# Tuning an antibody Fv against a Scytonema SH3 domain-containing protein

The target is an SH3 domain-containing protein from an unclassified Scytonema.

Target sequence: MLGCPQYDTWYVFKNHVDIQPETSGSIAEVLVINAPSGLNVREQADTSARELGKIPNGSKVYVYGEGKDNDGLRWIQVKSNNWVASNGWVATEYLKILSVR

Starting Fv, numbered sequentially along each chain: VH: EVQLVESGGGLVQPGGSLRLSCAASGYDFNLGAINWVRQAPGKGLEWVGWIFTLRRKPTYAADFKRRFTFSLDTSKSTAYLQMNSLRAEDTAVYYCAKDLLPYSYDDDDFIVWGQGTLVTVSS VL: DIQLTQSPSSLSASVGDRVTITCSASQDVSILLNWYQQKPGKAPKVLIYFADKLQSGVPSRFSGSGSGTDFTLTISSLQPEDFATYYCQQTAYLPRTFGQGTKVEIK

Predicted complex (target, then binder):
Amino acid sequence: MLGCPQYDTWYVFKNHVDIQPETSGSIAEVLVINAPSGLNVREQADTSARELGKIPNGSKVYVYGEGKDNDGLRWIQVKSNNWVASNGWVATEYLKILSVR
Amino acid sequence: EVQLVESGGGLVQPGGSLRLSCAASGYDFNLGAINWVRQAPGKGLEWVGWIFTLRRKPTYAADFKRRFTFSLDTSKSTAYLQMNSLRAEDTAVYYCAKDLLPYSYDDDDFIVWGQGTLVTVSS
Amino acid sequence: DIQLTQSPSSLSASVGDRVTITCSASQDVSILLNWYQQKPGKAPKVLIYFADKLQSGVPSRFSGSGSGTDFTLTISSLQPEDFATYYCQQTAYLPRTFGQGTKVEIK
């Protein structure tokens, strides 16, 4: 969990450039919109699933994997981030795509 | 071309009721939210509320939630604003507006307002 | 409710002038701020969304900047068709709120 070995091989490159955080595996960067109380992150792609936390409105996050349709909604995965320490599912109706990878 | 067209405004007496329509075209009406905004003569803009079209979930600004109701007819791509117990201070041009569409791959998405419809509440 | 305060409330300017309008929010709204132009008898027209994104079809002389609580709309060289009232709007919290407006008049 702490101290991932694969980042040790990148120390040499940090001395010469501004290194941006790795976002590999994401399919898009999105903006949370229209969620004034925050965007629920759920354990499953399901409106009755346990809530893991909320991502604040106006936050930028990355989304991963393929979408899933359930409960009349479209869901997409987020990975652990500054607001929610677990991977989880969010409803796409509260997201605006900023860029596609 | 995306368009929103309001209708149903007019003169109504205090205590009366009026239903405004917002006919949408040029995009998938099932996506996103329709906002209602009003502007009293010579005044600024005031958000009345919104309704998400897929979930049919309305939210009202506090001053309106007892007297105003949003509804939808998705077969006609139309949103409605029912106004009851109208007062002189409800006199305004009423606009509907389309928000940016959620989780869209369409780079041409933009915010669109209708032309507005005037409601006058007067004896 | 989030109060948006625009400055100035009105200004007089000549064609070709650089015009700057500010919008100050009573709390952090992130980048969820729009700018609108409104001419008499017309609906508001979006110029800028997400603080700095220019709406398609809006002339490049319009630009927006800011994040959090302090935002700016700039018109780099004022044109005759730019005489109007300008509003900011925050979309981060409910109720959505607008600034009081800034009227730009010909000198």

All structures and binding effects here are model predictions, so experiments could tell a different story.

## Round 1

There is reason to expect that heavy R55Y+S104R + light S30Y makes binding far weaker than in the parent, here the starting design. The variant cannot be reliably placed on the target. In the parent, heavy Arg55 forms a salt bridge with target Glu93, which tyrosine cannot replace. Light Ser30 hydrogen-bonds to the backbone of target Gly58, where a ring may not fit, and the new heavy Arg104 could repel target Lys96. The swaps are dropped.

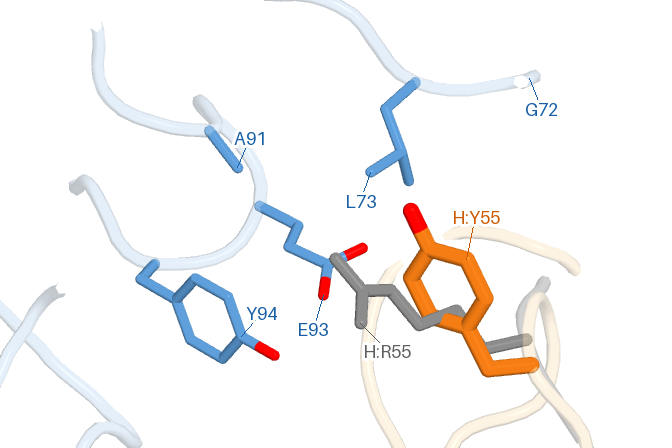
Heavy R55Y, with the old side chain gray, the new one orange, and target residues including Leu73, Glu93 and Tyr94 blue. Here and below, any dashes link polar atoms that lie close in one sampled model; the text goes by what most predictions agree on, which may be fewer bonds.

## Round 2

For heavy L31I+F52R + light S30A, predicted binding is higher, and this becomes the parent. Heavy Phe52 rests against target Asn34, whereas its arginine replacement lies against target Tyr94, plausibly a good match of cation and aromatic ring. Light Ala30 gives up the serine's hydrogen bond but stays against target Gly58, and heavy Ile31 now grazes target Gln6. No single swap can be credited.

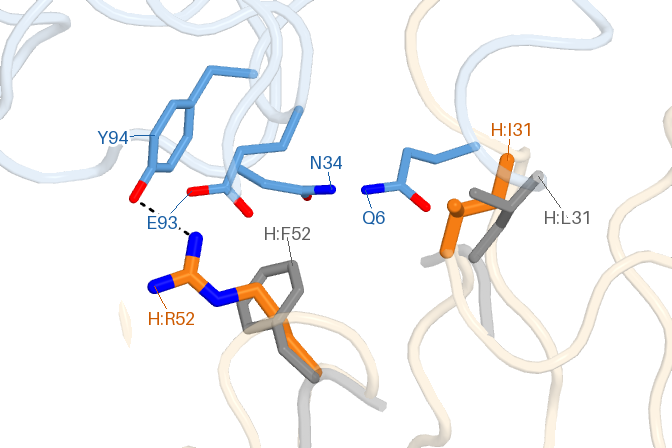
Heavy L31I+F52R with target Gln6, Asn34, Glu93 and Tyr94.

## Round 3

Swap in heavy W50S+P102Q + light L32Y and the Fv ends up a far weaker predicted binder, so the parent stays. No dependable complex emerges. In the parent, heavy Trp50 covers target Asn34, heavy Pro102 meets target Glu93, and light Leu32 fits against target Asn57 and Gly58. Serine may leave a hollow at the first site while tyrosine crowds the last.

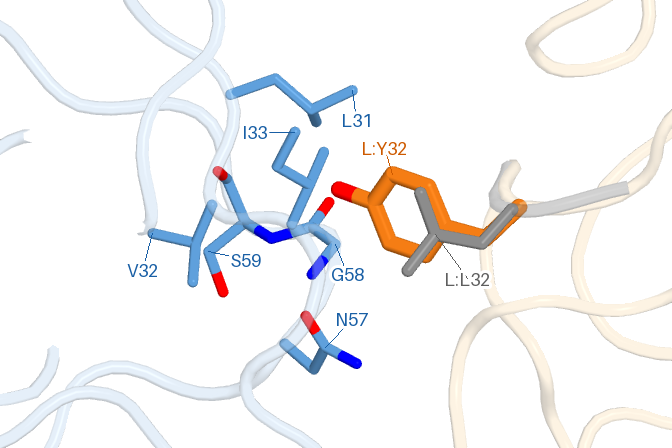
Light L32Y with target Leu31, Asn57 and Gly58.

## Round 4

Against the parent, the variant heavy S104T + light Y93G has higher computed affinity, and both swaps carry forward. Heavy Ser104 hydrogen-bonds to target Lys96 through both backbone and side chain; threonine keeps only the side-chain bond. Light position 93 just brushes target Pro36 before and after, and heavy Tyr105 loses its contact with target Ser99. These contacts do not explain the gain.

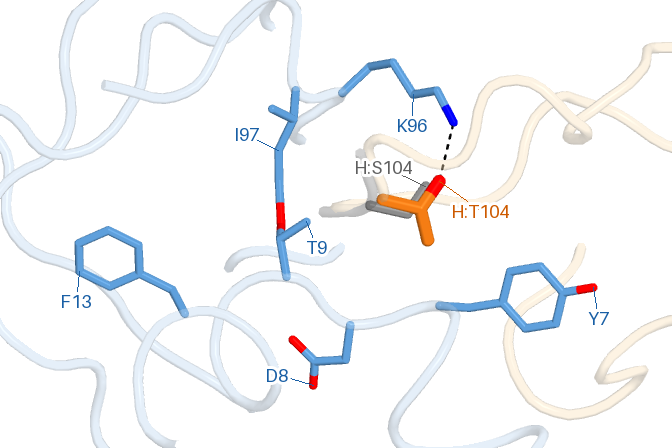
Heavy S104T with target Thr9, Lys96 and Ile97.

## Round 5

Predicted affinity after heavy G26I+L54I + light L32D is sharply reduced, and the parent stands. The variant's binding position is uncertain. Light Leu32 now lies against target Leu31 as well as Asn57 and Gly58, so aspartate would probably bury a charge beside a hydrophobic group. The two heavy positions have little or no target contact, though replacing a glycine could strain its loop.

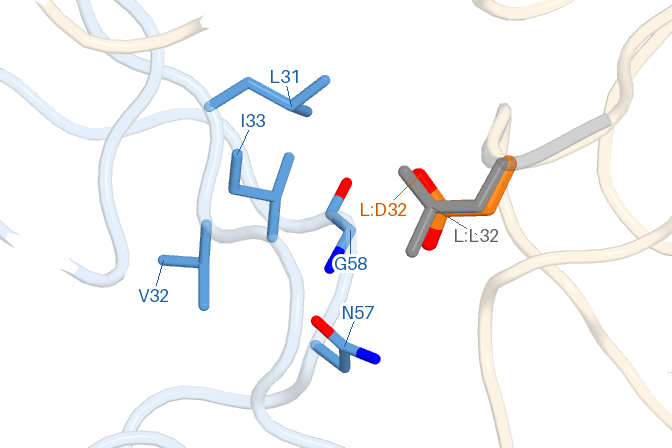
Light L32D with target Leu31, Ile33, Asn57 and Gly58.

## Round 6

The prediction marks heavy P102Q+Y103R as strongly affinity-reducing, and the pair is discarded. Heavy Tyr103 nestles among target Trp10, Thr92, Leu95 and Ile97, with a backbone-to-backbone hydrogen bond to that leucine. Arginine loses all of this and meets target Leu2 instead. Heavy Arg55 also loses a hydrogen bond to target Tyr94. Heavy Gln102 adds hydrogen bonds to target Thr9 and Glu93, but these apparently cannot repay the loss of a well-seated ring.

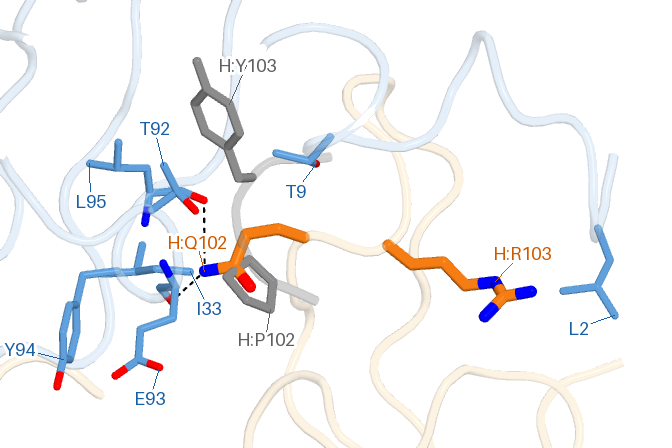
Heavy P102Q+Y103R with target Leu2, Thr9, Glu93 and Leu95.

## Round 7

There is reason to expect that heavy P102R+T104P + light I31D weakens binding greatly, so the parent remains. With no trustworthy bound structure, the old contacts are the only guide. Proline cannot supply the hydrogen bond from heavy Thr104 to target Lys96, and relocating a proline may reshape CDR-H3. Aspartate also puts a charge where light Ile31 makes hydrophobic contact with target Leu31.

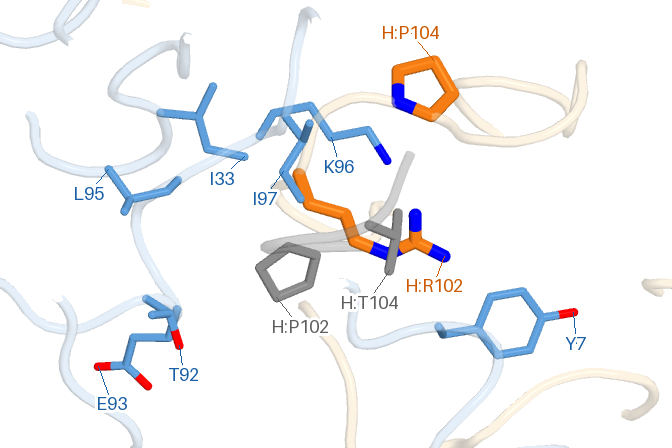
Heavy P102R+T104P with target Glu93, Leu95 and Lys96.

## Round 8

For heavy L101I+Y103F+T104V, modelled binding holds about steady, and the swaps are not adopted. Heavy Phe103 keeps the tyrosine's contacts and adds target Ile76, suggesting that the ring matters more than the hydroxyl. Heavy Ile101 retains a backbone hydrogen bond to target Lys96, and heavy Val104 reaches the same lysine through its backbone in place of threonine's hydroxyl. Backbone bonds can survive a change of side chain.

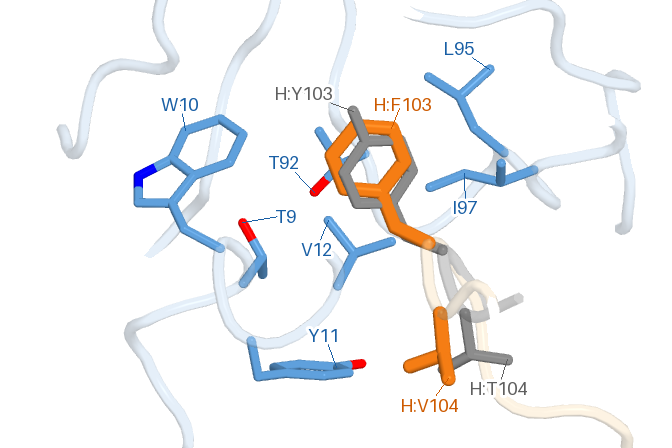
Heavy Y103F+T104V with target Trp10, Thr92, Leu95 and Ile97.

## Round 9

Swap in heavy D28G+D99S + light K53R+G93I and the Fv is predicted to bind far more weakly, so nothing carries forward. No convincing bound arrangement appears. In the parent, neither heavy aspartate contacts the target consistently, while light Lys53 and Gly93 only skim target Leu98 and Pro36, respectively. Such slight contacts leave the loss unexplained, though altered loop shapes are possible.

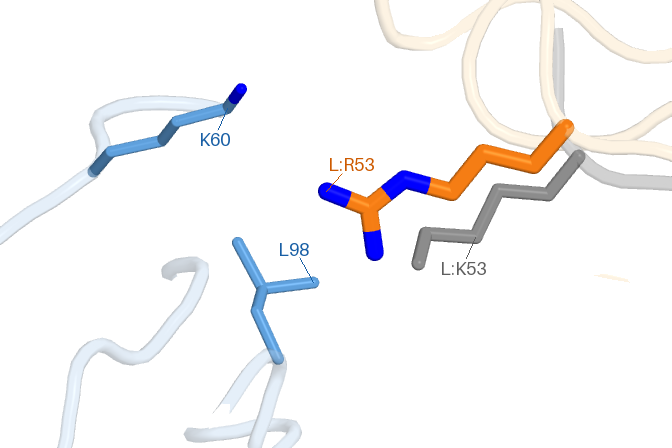
Light K53R with target Lys60 and Leu98.

## Round 10

Compared with the parent, heavy D28N+A33V+Y105L + light K53S has higher predicted affinity and takes its place. Heavy Leu105 lies against target Ile97 and Val100 as the tyrosine does, a natural fit for two aliphatic partners. Heavy Val33 newly grazes target Asn34, while heavy Asn28 and light Ser53 make no lasting contact.

Elsewhere, heavy Arg52 gains a hydrogen bond to the backbone of target Asn34, and heavy Arg55 loses its packing against target Glu93 but keeps the salt bridge. Part of the benefit may therefore be indirect.

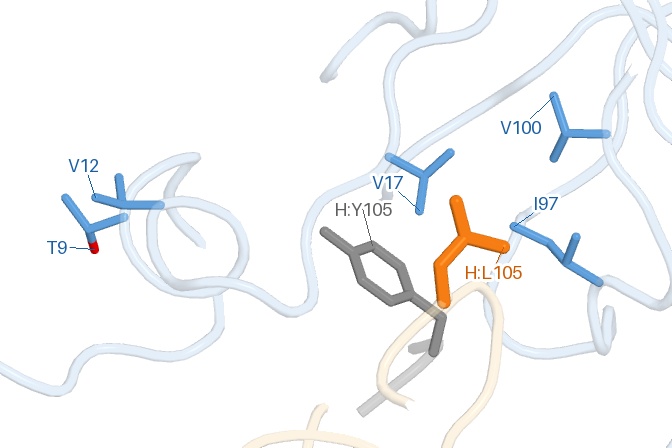
Heavy Y105L with target Val12, Val17, Ile97 and Val100.

## Round 11

Computed affinity after heavy L105E + light L32I is greatly reduced, and the parent is kept. Heavy Glu105 still lies against target Ile97 and Val100, but it brings a charge to a hydrophobic patch, so the same contacts probably cost more. Light Ile32 keeps target Asn57 and Gly58 but loses target Leu31, perhaps because it branches differently from leucine. Either swap could be responsible.

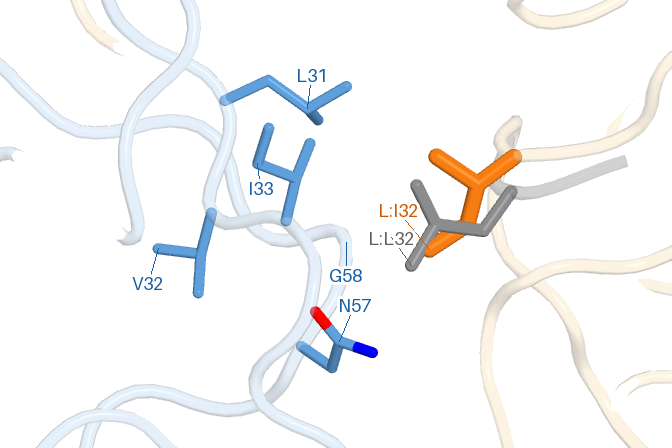
Light L32I with target Leu31, Asn57 and Gly58.

## Round 12

Heavy L54I+D106E + light I31L is modelled as affinity-reducing and is set aside. Heavy position 54 trades glancing contacts for packing against target Tyr7, and heavy Glu106 just reaches target Phe13. However, light position 31 leaves target Leu31 and only brushes target Lys60, while heavy Leu105 loses target Val100. The lost hydrophobic contacts may outweigh the new ones.

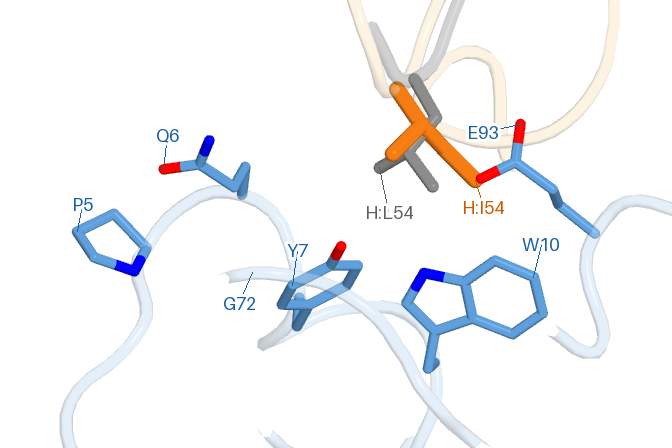
Heavy L54I with target Pro5, Tyr7, Gly72 and Glu93.

## Round 13

There is reason to expect that heavy R52F+R55L+L105D + light A30T makes binding much weaker, so the parent holds. Removing the two heavy arginines costs the salt bridge to target Glu93 and hydrogen bonds to target Asn34 and Tyr94. Heavy Asp105 leaves its hydrophobic patch, and light Thr30 only skims target Asn57 and Gly58. The whole Fv shifts, and even the unchanged heavy Tyr103 loses its packing with target Leu95 and Ile97.

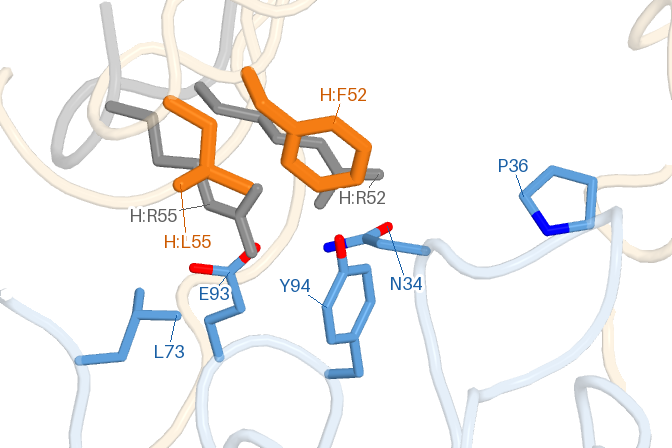
Heavy R52F+R55L with target Asn34, Leu73, Glu93 and Tyr94.

## Round 14

For heavy D99T + light L32V+F50I, predicted binding is far lower, and the swaps are dropped. The complex cannot be modelled with confidence. In the parent, light Phe50 spans target Leu31, Ile33 and Lys96, and light Leu32 shares that target leucine. Two smaller side chains probably leave this strand surface poorly covered. Heavy Asp99 only grazes target Asn34, so its part is unclear.

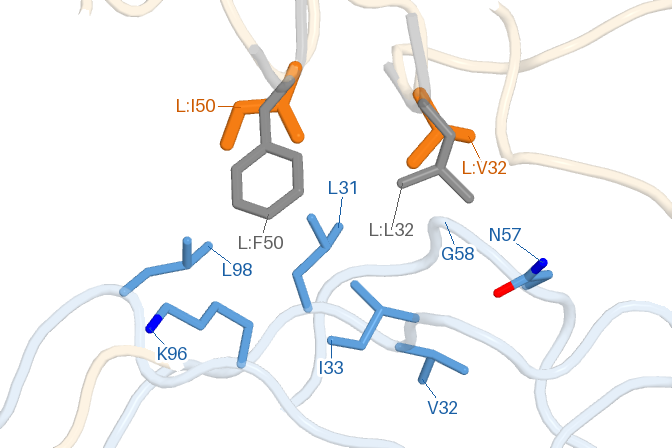
Light L32V+F50I with target Leu31, Ile33, Asn57 and Lys96.

## Round 15

Swap in heavy R55Q + light L32R+T91N+R96K and the expected result is a far weaker binder, leaving the parent in place. The variant finds no reliable position on the target. Glutamine cannot keep the salt bridge from heavy Arg55 to target Glu93, and light Arg32 would bring bulk and charge to target Leu31. Lysine may also miss the hydrogen bond from light Arg96 to target Asn34. Light Thr91 has little contact to lose.

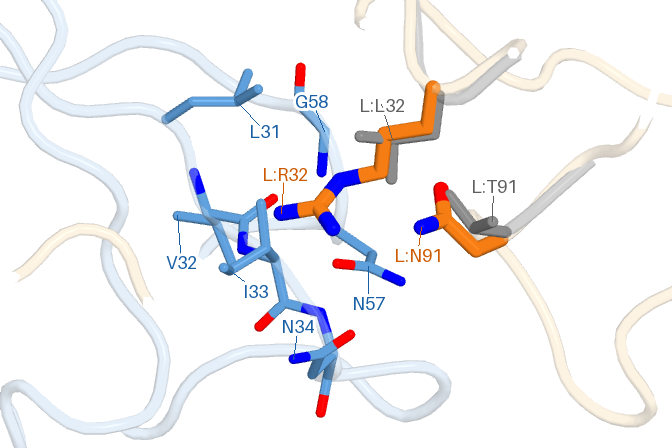
Light L32R+T91N with target Leu31, Asn34, Asn57 and Gly58.

## Round 16

Relative to the parent, heavy I31L+Y103K+D108Y+D109L has far lower predicted affinity and is not kept. Its bound structure is uncertain. Lysine removes the ring that heavy Tyr103 sets among target Ile76, Thr92, Leu95 and Ile97, and leucine cannot form the salt bridge from heavy Asp109 to target Lys96. These seem likelier causes than heavy positions 31 and 108, which have no consistent target contact in the parent.

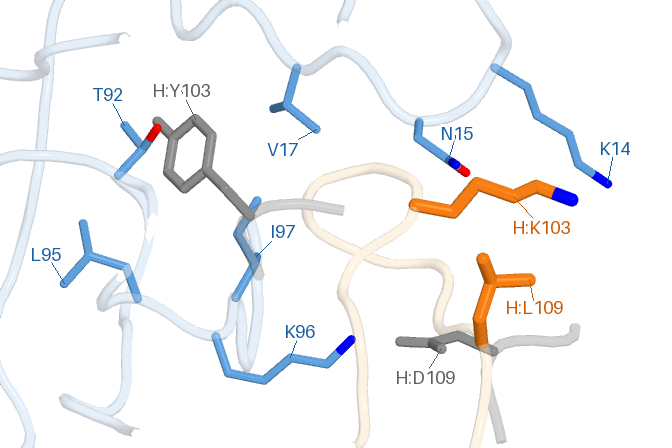
Heavy Y103K+D109L with target Thr92, Leu95, Lys96 and Ile97.

## What the target wants

The best design comes from round 10 and is predicted to bind far better than the start. It carries heavy D28N+L31I+A33V+F52R+S104T+Y105L and light S30A+K53S+Y93G.

Final sequence: VH: EVQLVESGGGLVQPGGSLRLSCAASGYNFNIGVINWVRQAPGKGLEWVGWIRTLRRKPTYAADFKRRFTFSLDTSKSTAYLQMNSLRAEDTAVYYCAKDLLPYTLDDDDFIVWGQGTLVTVSS VL: DIQLTQSPSSLSASVGDRVTITCSASQDVAILLNWYQQKPGKAPKVLIYFADSLQSGVPSRFSGSGSGTDFTLTISSLQPEDFATYYCQQTAGLPRTFGQGTKVEIK

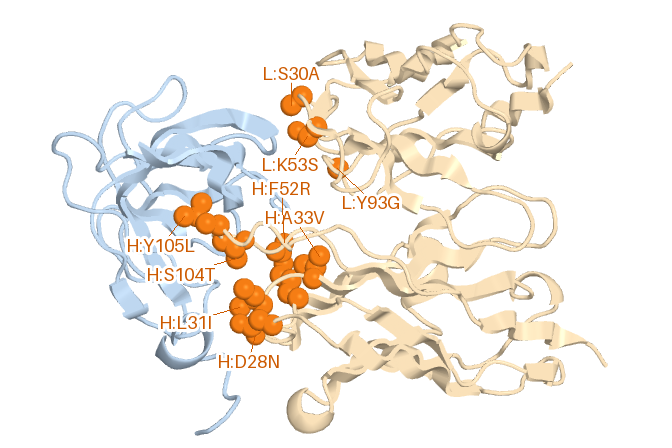
The whole final complex, with the target pale blue, the binder pale orange and side chains that differ from the start as orange spheres.

Because swaps always come in groups, preferences at single positions are inferences. The predictions favor a CDR-H3 that follows the target strand from Leu95 to Ile97, with an aromatic ring at heavy 103, a hydrophobic side chain at heavy 105, and heavy Asp109 paired with target Lys96. Heavy 101 and 104 hydrogen-bond to that lysine and appear to tolerate conservative swaps. Arginines at heavy 52 and 55 suit the polar loop residues Asn34, Glu93 and Tyr94 of the target, with heavy Trp50 and light Arg96 also holding the asparagine.

On the light chain, the predictions favor a small residue at 30 against target Gly58, and Ile31, Leu32 and Phe50 around target Leu31. Every variant replacing light Leu32 fares far worse, even when the replacement is similar. The predictions argue against putting charge at heavy 103 or 105 or light 31 or 32, replacing heavy Pro102, or giving up either salt bridge.